A phenylalanine sits near the start of the target's chain, on a short strand that leads into a helix, where its ring offers a partner a broad nonpolar surface. The target is a plasmid stabilization protein from Flavobacterium sp., possibly one domain of it, and the binder is a nanobody, numbered sequentially along its chain. All structures and outcomes here are model predictions, and experiments might show something different.

Target: MEIIFMNSYLRALKKIKNADLILDLNKAIENVENAVTFSEILNVKKLSGFSNCYRIKVNNYRIGLVLDNNVITFVQFEHRKDIYKKFP

Starting nanobody: QVQLQESGGGLVQAGGSLRLSCAASGITSDPPVFAWYRQTPGKQRERIAIILPEDFTSYVDSVKGRFTISRDDAKNTMYLQMNSLIPEDTAVYYCNLQQEKGGPAEKFWGRGTQVTVSS

Predicted complex (target, then binder):
């Protein structure tokens, strides 16, 4: 899958210091990158009420994604309690 | 304008190693996303490795464990260390840079460097 990273996602990553979380996030990126179709992406769920908005579960955290024209954009990363204050 | 120049390609025997470099100029204040792509004749260009700011990395399965992407932000340079090369790694390797500058993210491409792995 073609992937793009927004600065909002990249800024959120700069704050991470936990080595295990960093490894889990790298696995999530690899899973998306290696997927041939969107249905192959693990731990993904569509957000109710929004067109083309999804999230990936990574431990207690969530990655906010947008799918448009076969391009996946990493928009946001935040704790499960806070992600929907910022995404979509 | 962002410009990318690859170097380090060449001919190498199977089992050998090469190190590719990508020098970038014209980068904005934020560190960009770097990636390596490769392309064989008649096939689509394939992303094989990506590195985000703060050194988050991702690899496709075919190169994982053999290739290592890295970056030196002080030199605006990205690297690809390629070990245990096999003939199937023969391709043109392209440097790619993505950055968001007050608008949609933009992607920039180098001219490519040929890597040829002989059996």
């Amino acid at each position: 899958m073609e992937i793009i990273f927004m600065n909002s996602y990249l800024r959120a990553l700069k704050k991470i210091k936990n080595a295990d979380l960093i490894l889990d996030l790298n696995k999530a990126i690899e899973n998306v990158e290696n997927a041939v179709t969107f249905s192959e992406i693990l731990n993904v769920k569509k957000l109710s009420g929004f067109s083309n908005c999804y999230r990936i579960k990574v431990n207690n955290y969530r990655i906010g994604l947008v799918l448009d024209n076969n391009v996946i954009t990493f928009v946001q990363f935040e704790h499960r309690k806070d992600i929907y204050k910022k995404f979509p | 304008q962002v410009q990318l120049q690859e170097s380090g390609g060449g001919l190498v025997q199977a089992g050998g190693s090469l190190r590719l470099s990508c020098a970038a100029s014209g980068i904005t204040s934020d560190p960009p996303v770097f990636a390596w792509y490769r392309q064989t004749p008649g096939k689509q260009r394939e992303r094989i490795a990506i590195i985000l700011p703060e050194d988050f990395t991702s690899y496709v399965d075919s190169v994982k464990g053999r290739f290592t992407i890295s970056r030196d932000d002080a030199k605006n340079t990205m690297y690809l260390q390629m070990n245990s090369l096999i003939p199937e790694d023969t391709a043109v390797y392209y440097c790619n840079l993505q950055q968001e500058k007050g608008g949609p993210a933009e992607k920039f491409w180098g001219r490519g460097t040929q890597v040829t792995v002989s059996s």

That phenylalanine is Phe5, and the nanobody meets it with Val33 from CDR1 and Ile50 and Leu52 from CDR2. CDR3 runs beside the target's first strand, CDR2 reaches across the helices from Leu10 to Glu33, and the framework residues Arg47 and Lys64 form salt bridges with target glutamates. Each step modifies the best design so far, called the reference, and is compared with it.

The first step makes two replacements in CDR3, Gln98 to Arg and Lys107 to Asn. Following these, the binder is predicted to bind much less tightly. In the reference, Gln98 rests against the target's Ile4 and hydrogen bonds to the backbone of Phe5. Lys107 also touches Ile4, bonds to the backbone of Ile3 and forms a salt bridge with Glu2. The variant cannot be placed reliably, and this step alone cannot divide the blame.

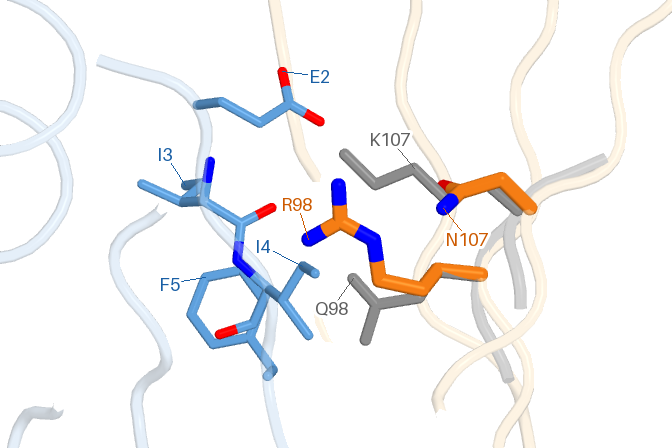
Gln98 to Arg and Lys107 to Asn, overlaid on the earlier pose beside target Glu2 to Phe5, with old side chains gray, new ones orange and target residues blue. Here and below, any dashes link polar atoms that lie close in one sampled model; the text follows the consensus of the predictions, so the two can differ.

The Lys107 to Asn variant, set against the reference on its own, is far inferior in predicted binding. Its position on the target is again uncertain. Asparagine is short and neutral, so it cannot keep the salt bridge to the target's Glu2 and probably falls short of the Ile3 backbone.

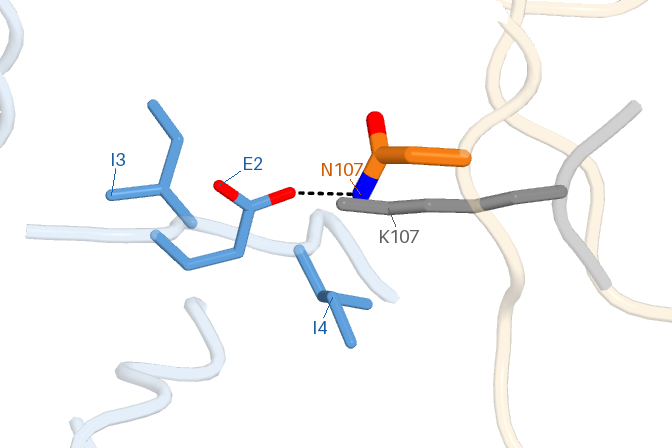
Lys107 to Asn beside target Glu2, Ile3 and Ile4.

With Val33 to Leu in CDR1, the modelled interaction loses a great deal of strength. Valine fits against the target's Phe5 and Leu10, whereas the variant has no dependable pose. Leucine is also hydrophobic, so its greater length and different branching are the likely trouble.

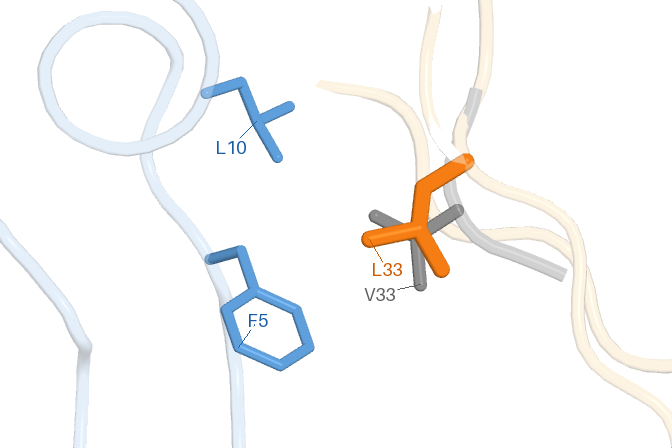
Val33 to Leu beside target Phe5 and Leu10.

The Phe56 to Lys variant's predicted grip is far looser than before. This CDR2 ring nestles among the target's Leu13, Ile22, Leu25 and Asn26, a mostly nonpolar patch. No clear binding mode emerges for lysine, which would presumably bring a charge there with nothing to balance it.

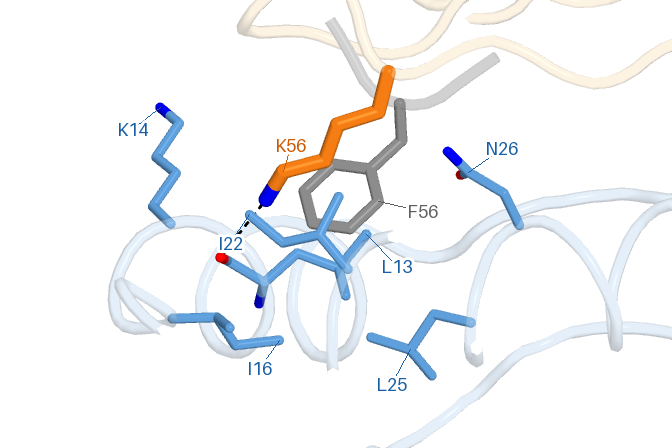
Phe56 to Lys beside target Leu13, Ile22, Leu25 and Asn26.

Once Gln98 to Arg is introduced alone, the nanobody is expected to be a much weaker binder. The variant has no trustworthy placement, perhaps because arginine is too long to reproduce glutamine's hydrogen bond to the target's Phe5 backbone. Either replacement from the first step is therefore damaging by itself.

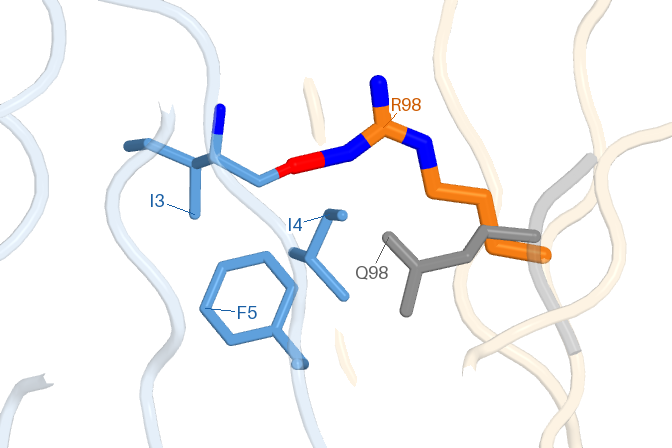
Gln98 to Arg beside target Ile3, Ile4 and Phe5.

Following Ser58 to Arg in CDR2, the binder is predicted to bind less tightly. Serine lies against the target's Ile29 and hydrogen bonds to Glu33 and the backbone of Glu30. A positive charge looks attractive near two glutamates, but the variant's pose is unresolved, suggesting that arginine does not fit.

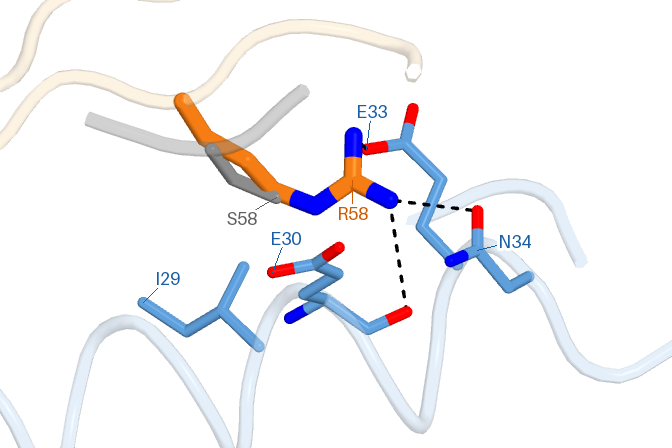
Ser58 to Arg beside target Ile29, Glu30, Glu33 and Asn34.

A variant combining Phe56 to Trp with Glu100 to Ile shows inferior computed binding. Tryptophan enlarges the ring that meets the target's nonpolar patch, while isoleucine replaces a CDR3 residue that touches the target's Asn7 and hydrogen bonds with it through backbone atoms. With no reliable structure and two changes at once, neither can be singled out.

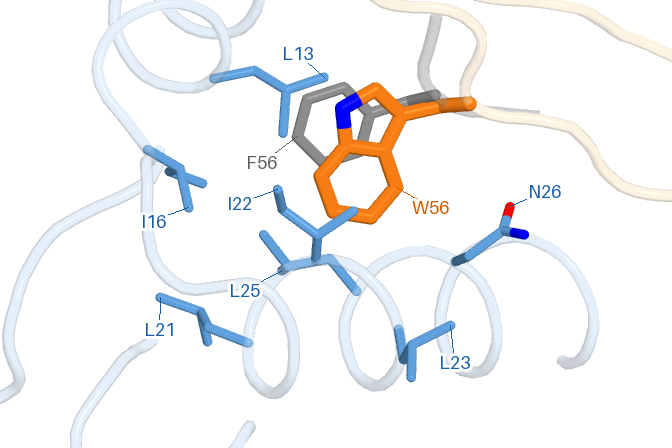
Phe56 to Trp beside target Leu13, Ile16, Ile22, Leu25 and Asn26.

With Thr57 to Phe in CDR2, the modelled interaction gains strength over the reference. Both residues hydrogen bond to the target's Asn26 through their backbone, and the ring finds no target contact of its own. Elsewhere, the backbone of the binder's Asp61 gains a hydrogen bond to the target's Asn34. The benefit may be indirect, through the way the loop sits. Phe57 joins the reference.

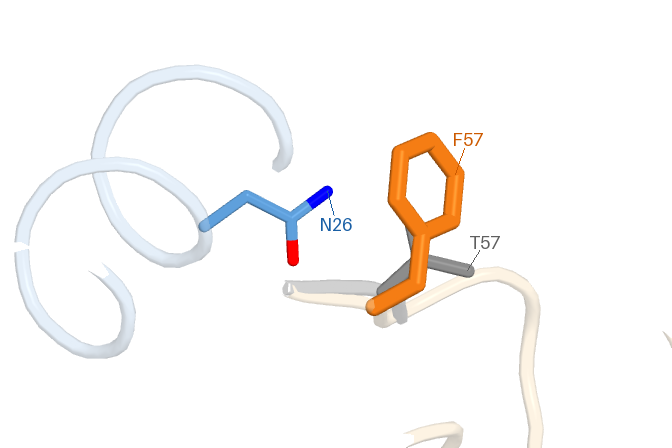
Thr57 to Phe beside target Asn26.

The Val33 to Ile variant's predicted grip is much looser than before. Isoleucine keeps valine's branching and adds just one carbon, yet the complex can no longer be modelled with confidence. Together with the leucine result, this implies that there is little spare room against the target's Phe5 and Leu10.

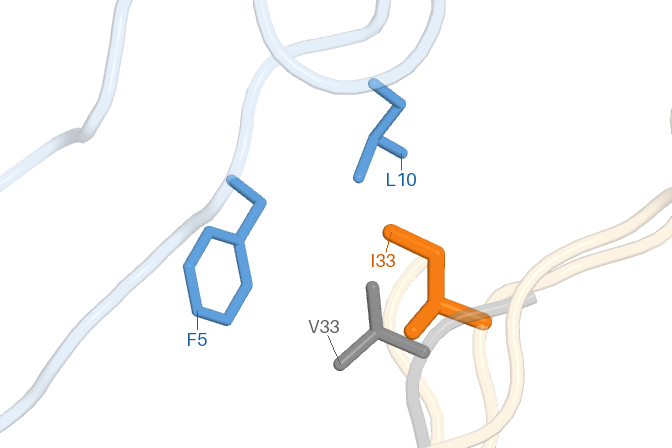
Val33 to Ile beside target Phe5 and Leu10.

Once Ile50 to Val is introduced in CDR2, the nanobody becomes a tighter binder in the prediction. Isoleucine presses against the target's Phe5 and Glu33, while valine only grazes these and Ile29. Lighter contact does not readily explain a gain, though a smaller side chain may let its neighbours settle more comfortably. Val50 is carried forward.

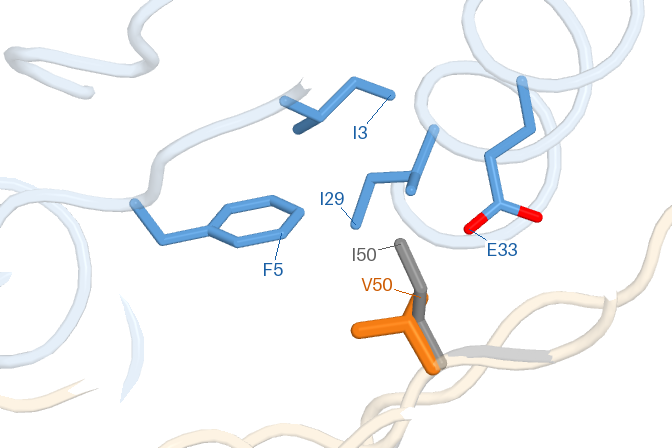
Ile50 to Val beside target Ile3, Phe5, Ile29 and Glu33.

Following Pro53 to Leu in CDR2, the binder is expected to bind more tightly. Proline touches the target's Leu10, whereas leucine reaches along the helix to Leu13 and Lys14. The binder's Pro31 also comes against Lys14, as its Glu54 loses that contact. Leucine plausibly suits this surface because lysine's stem, like Leu13, is hydrocarbon. The reference now includes Leu53.

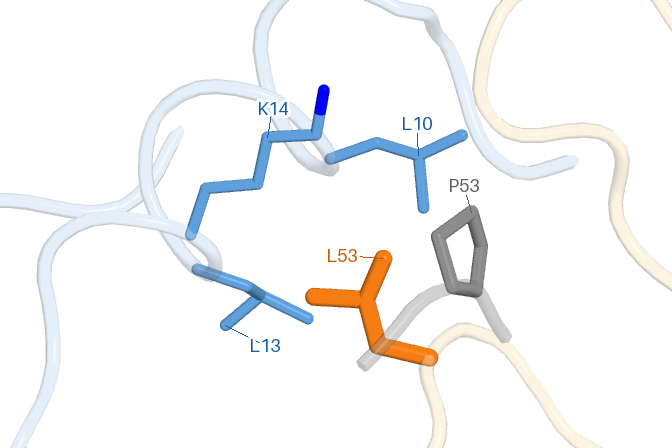
Pro53 to Leu beside target Leu10, Leu13 and Lys14.

The Phe56 to Leu variant is far inferior to the reference in predicted binding. Phenylalanine by now contacts the target's Leu13, Ile16, Ile22 and Leu25. Leucine keeps all but Ile16, and a new contact between the binder's Leu52 and the target's Tyr9 does not compensate. Being nonpolar is apparently not enough here, and the patch seems to need the breadth of the ring.

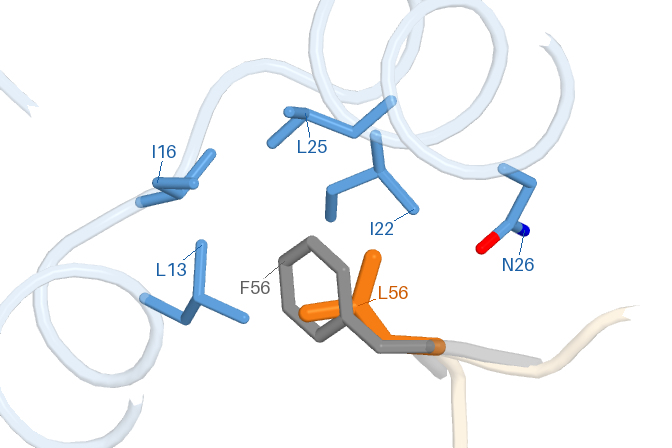
Phe56 to Leu beside target Leu13, Ile16, Ile22 and Leu25.

With Leu53 to Lys, the computed interaction loses strength. Lysine only brushes the target's Leu13 and Lys14, and the binder's Pro31 loses its contact with Lys14. A flexible, positive side chain is probably a poor partner for a leucine and another lysine.

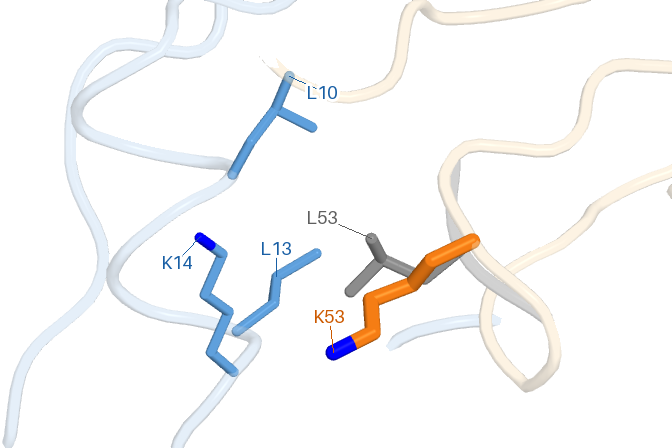
Leu53 to Lys beside target Leu10, Leu13 and Lys14.

The Ser58 to Asp variant's modelled grip is far looser than before. Serine sits against the target's Ile29 and Glu30. Aspartate loses Ile29 and puts a negative charge close to Glu30 and Glu33, so repulsion is a likely cause. The disturbance spreads: the binder's Asp61 also nears Glu30, its Arg47 lets go of the target's Met1 and Ile3, and its Tyr59 loses a backbone hydrogen bond to Asn34. New contacts from the binder's Leu52 to Tyr9 and Ile29 do not make up for this.

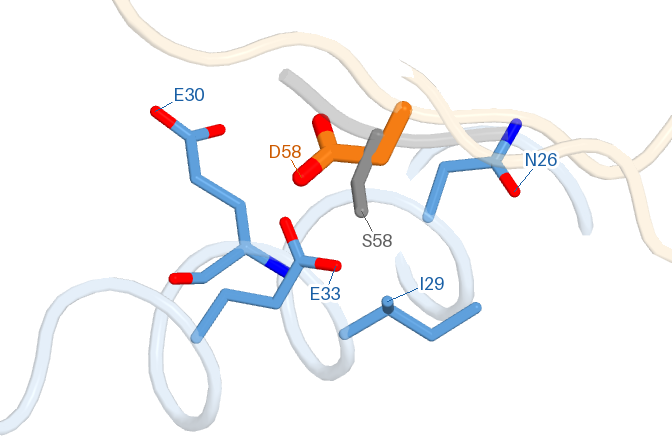
Ser58 to Asp beside target Asn26, Ile29, Glu30 and Glu33.

Once Ser58 to Tyr is introduced, the nanobody is predicted to be a much weaker binder. Tyrosine keeps the contacts with the target's Ile29 and Glu30 and adds Asn26, while the binder's Pro31 parts from Lys14. Touching more residues need not mean fitting better, and the large ring may be nudging the binder out of place.

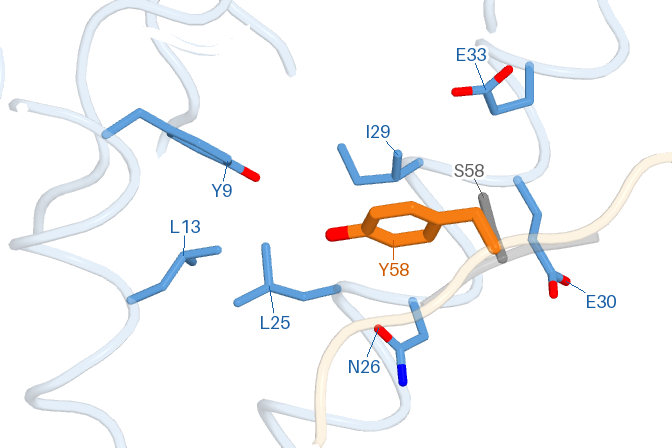
Ser58 to Tyr beside target Asn26, Ile29, Glu30 and Glu33.

Following Ser29 to Thr in CDR1, the binder is expected to bind about as tightly as the reference. Serine only skims the target's Asn7, and threonine makes no lasting contact. Little seems to be at stake at this edge of the interface, and Ser29 stays.

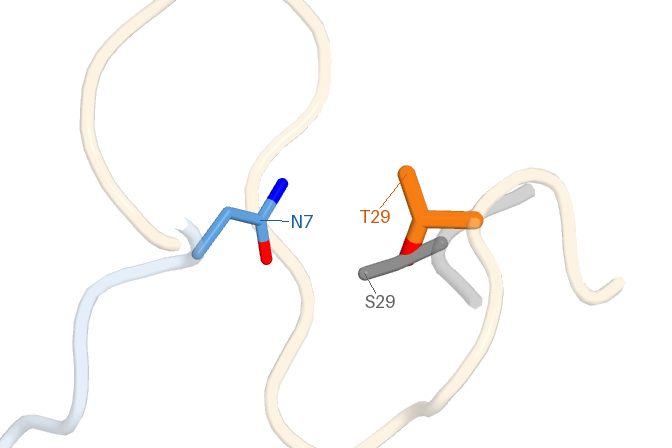
Ser29 to Thr beside target Asn7.

The Ser58 to Lys variant's predicted binding is far inferior. Where serine lies neatly against the target's Ile29 and Glu30, lysine leaves the binder without a credible pose. Positive, negative and aromatic replacements have all fared worse here, and all are larger than serine, which points to limited space as the shared problem.

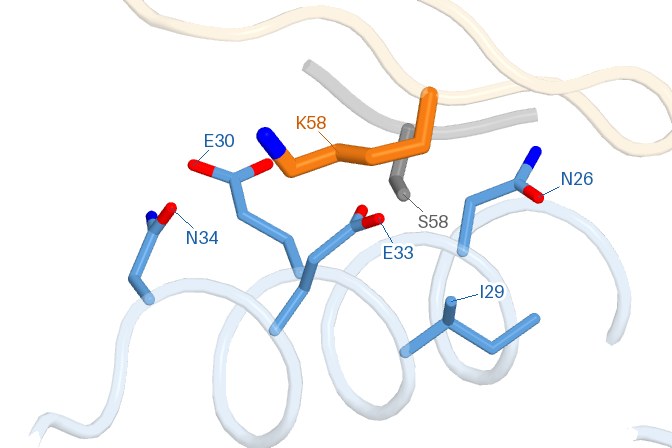
Ser58 to Lys beside target Ile29, Glu30, Glu33 and Asn34.

With Leu53 to Ile, the modelled interaction loses strength against the reference. Isoleucine touches the same target residues, Leu13 and Lys14, and the binder's Asp61 even gains a hydrogen bond to Asn34. The contacts do not account for the loss, though branching closer to the backbone may suit this loop less well.

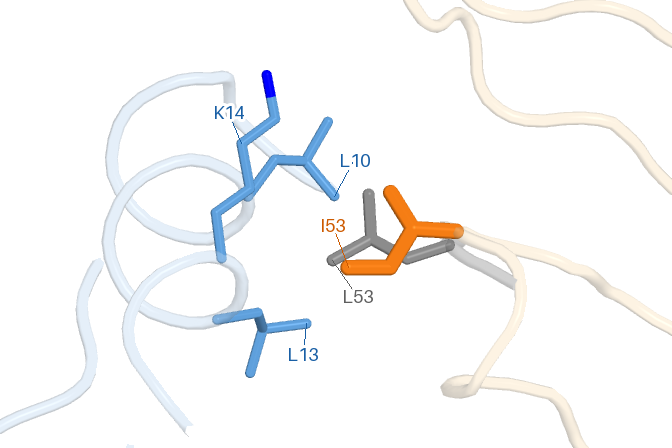
Leu53 to Ile beside target Leu10, Leu13 and Lys14.

The variant carrying Pro31 to Leu in CDR1 and Leu52 to Pro in CDR2 has a tighter predicted grip than before. Position 31 trades the target's Lys14 for Asn7, Leu10 and Arg11, while position 52 keeps Phe5 and gives up Leu10. Leu31 may be taking over the cover of Leu10 as proline stiffens CDR2, but neither replacement is tried alone, so the credit belongs to the pair. Both are kept.

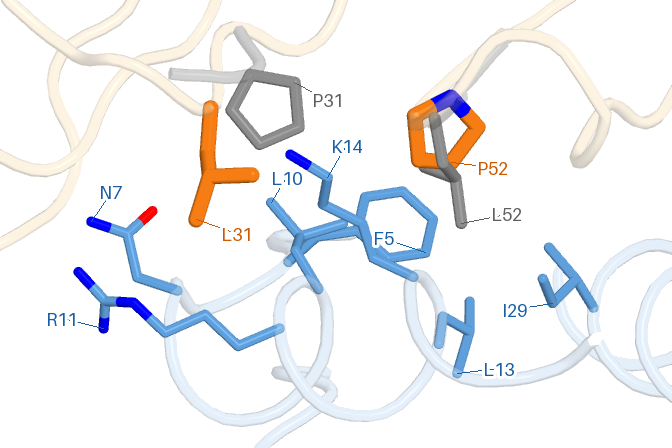
Pro31 to Leu and Leu52 to Pro beside target Phe5, Asn7, Leu10, Arg11 and Lys14.

The best design overall therefore carries Pro31 to Leu, Ile50 to Val, Leu52 to Pro, Pro53 to Leu and Thr57 to Phe. It is predicted to bind far better than the starting nanobody, with a confidently modelled interface.

Final nanobody: QVQLQESGGGLVQAGGSLRLSCAASGITSDLPVFAWYRQTPGKQRERIAVIPLEDFFSYVDSVKGRFTISRDDAKNTMYLQMNSLIPEDTAVYYCNLQQEKGGPAEKFWGRGTQVTVSS

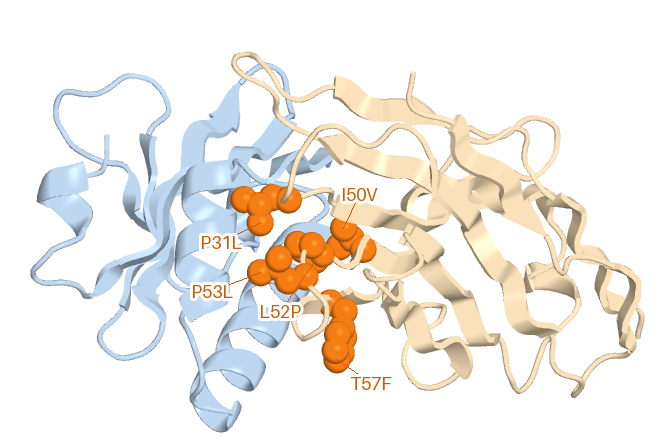
The final complex, with the target pale blue, the binder pale orange and side chains that differ from the start shown as orange spheres.

Along the target's first strand, the predictions favor polar side chains of the right reach: the binder's Gln98 for the backbone of Phe5, and Lys107 for Glu2 and the backbone of Ile3. The binder's Arg47 and Lys64 supply further salt bridges to the target's glutamates, although neither is tested by replacement.

Across the nonpolar surface, they favor closely matched shapes. The binder does best with compact valines at 33 and 50 near the target's Phe5, leucine at 53 against Leu13 and Lys14, and phenylalanine at 56 against Leu13, Ile16, Ile22 and Leu25. Phe57 helps, apparently indirectly, and Leu31 and Pro52 help as a pair. Beside the target's Ile29, Glu30 and Glu33, the small serine at binder position 58 is preferred to everything tried.

The changes to avoid, on these predictions, are extra bulk at binder positions 33 and 58, negative charge facing the target's glutamates, lysine at 53 or 56, a smaller side chain at 56, arginine at 98 and loss of the lysine at 107. On this target, a side chain with suitable chemistry seems to help only when its size and shape also fit.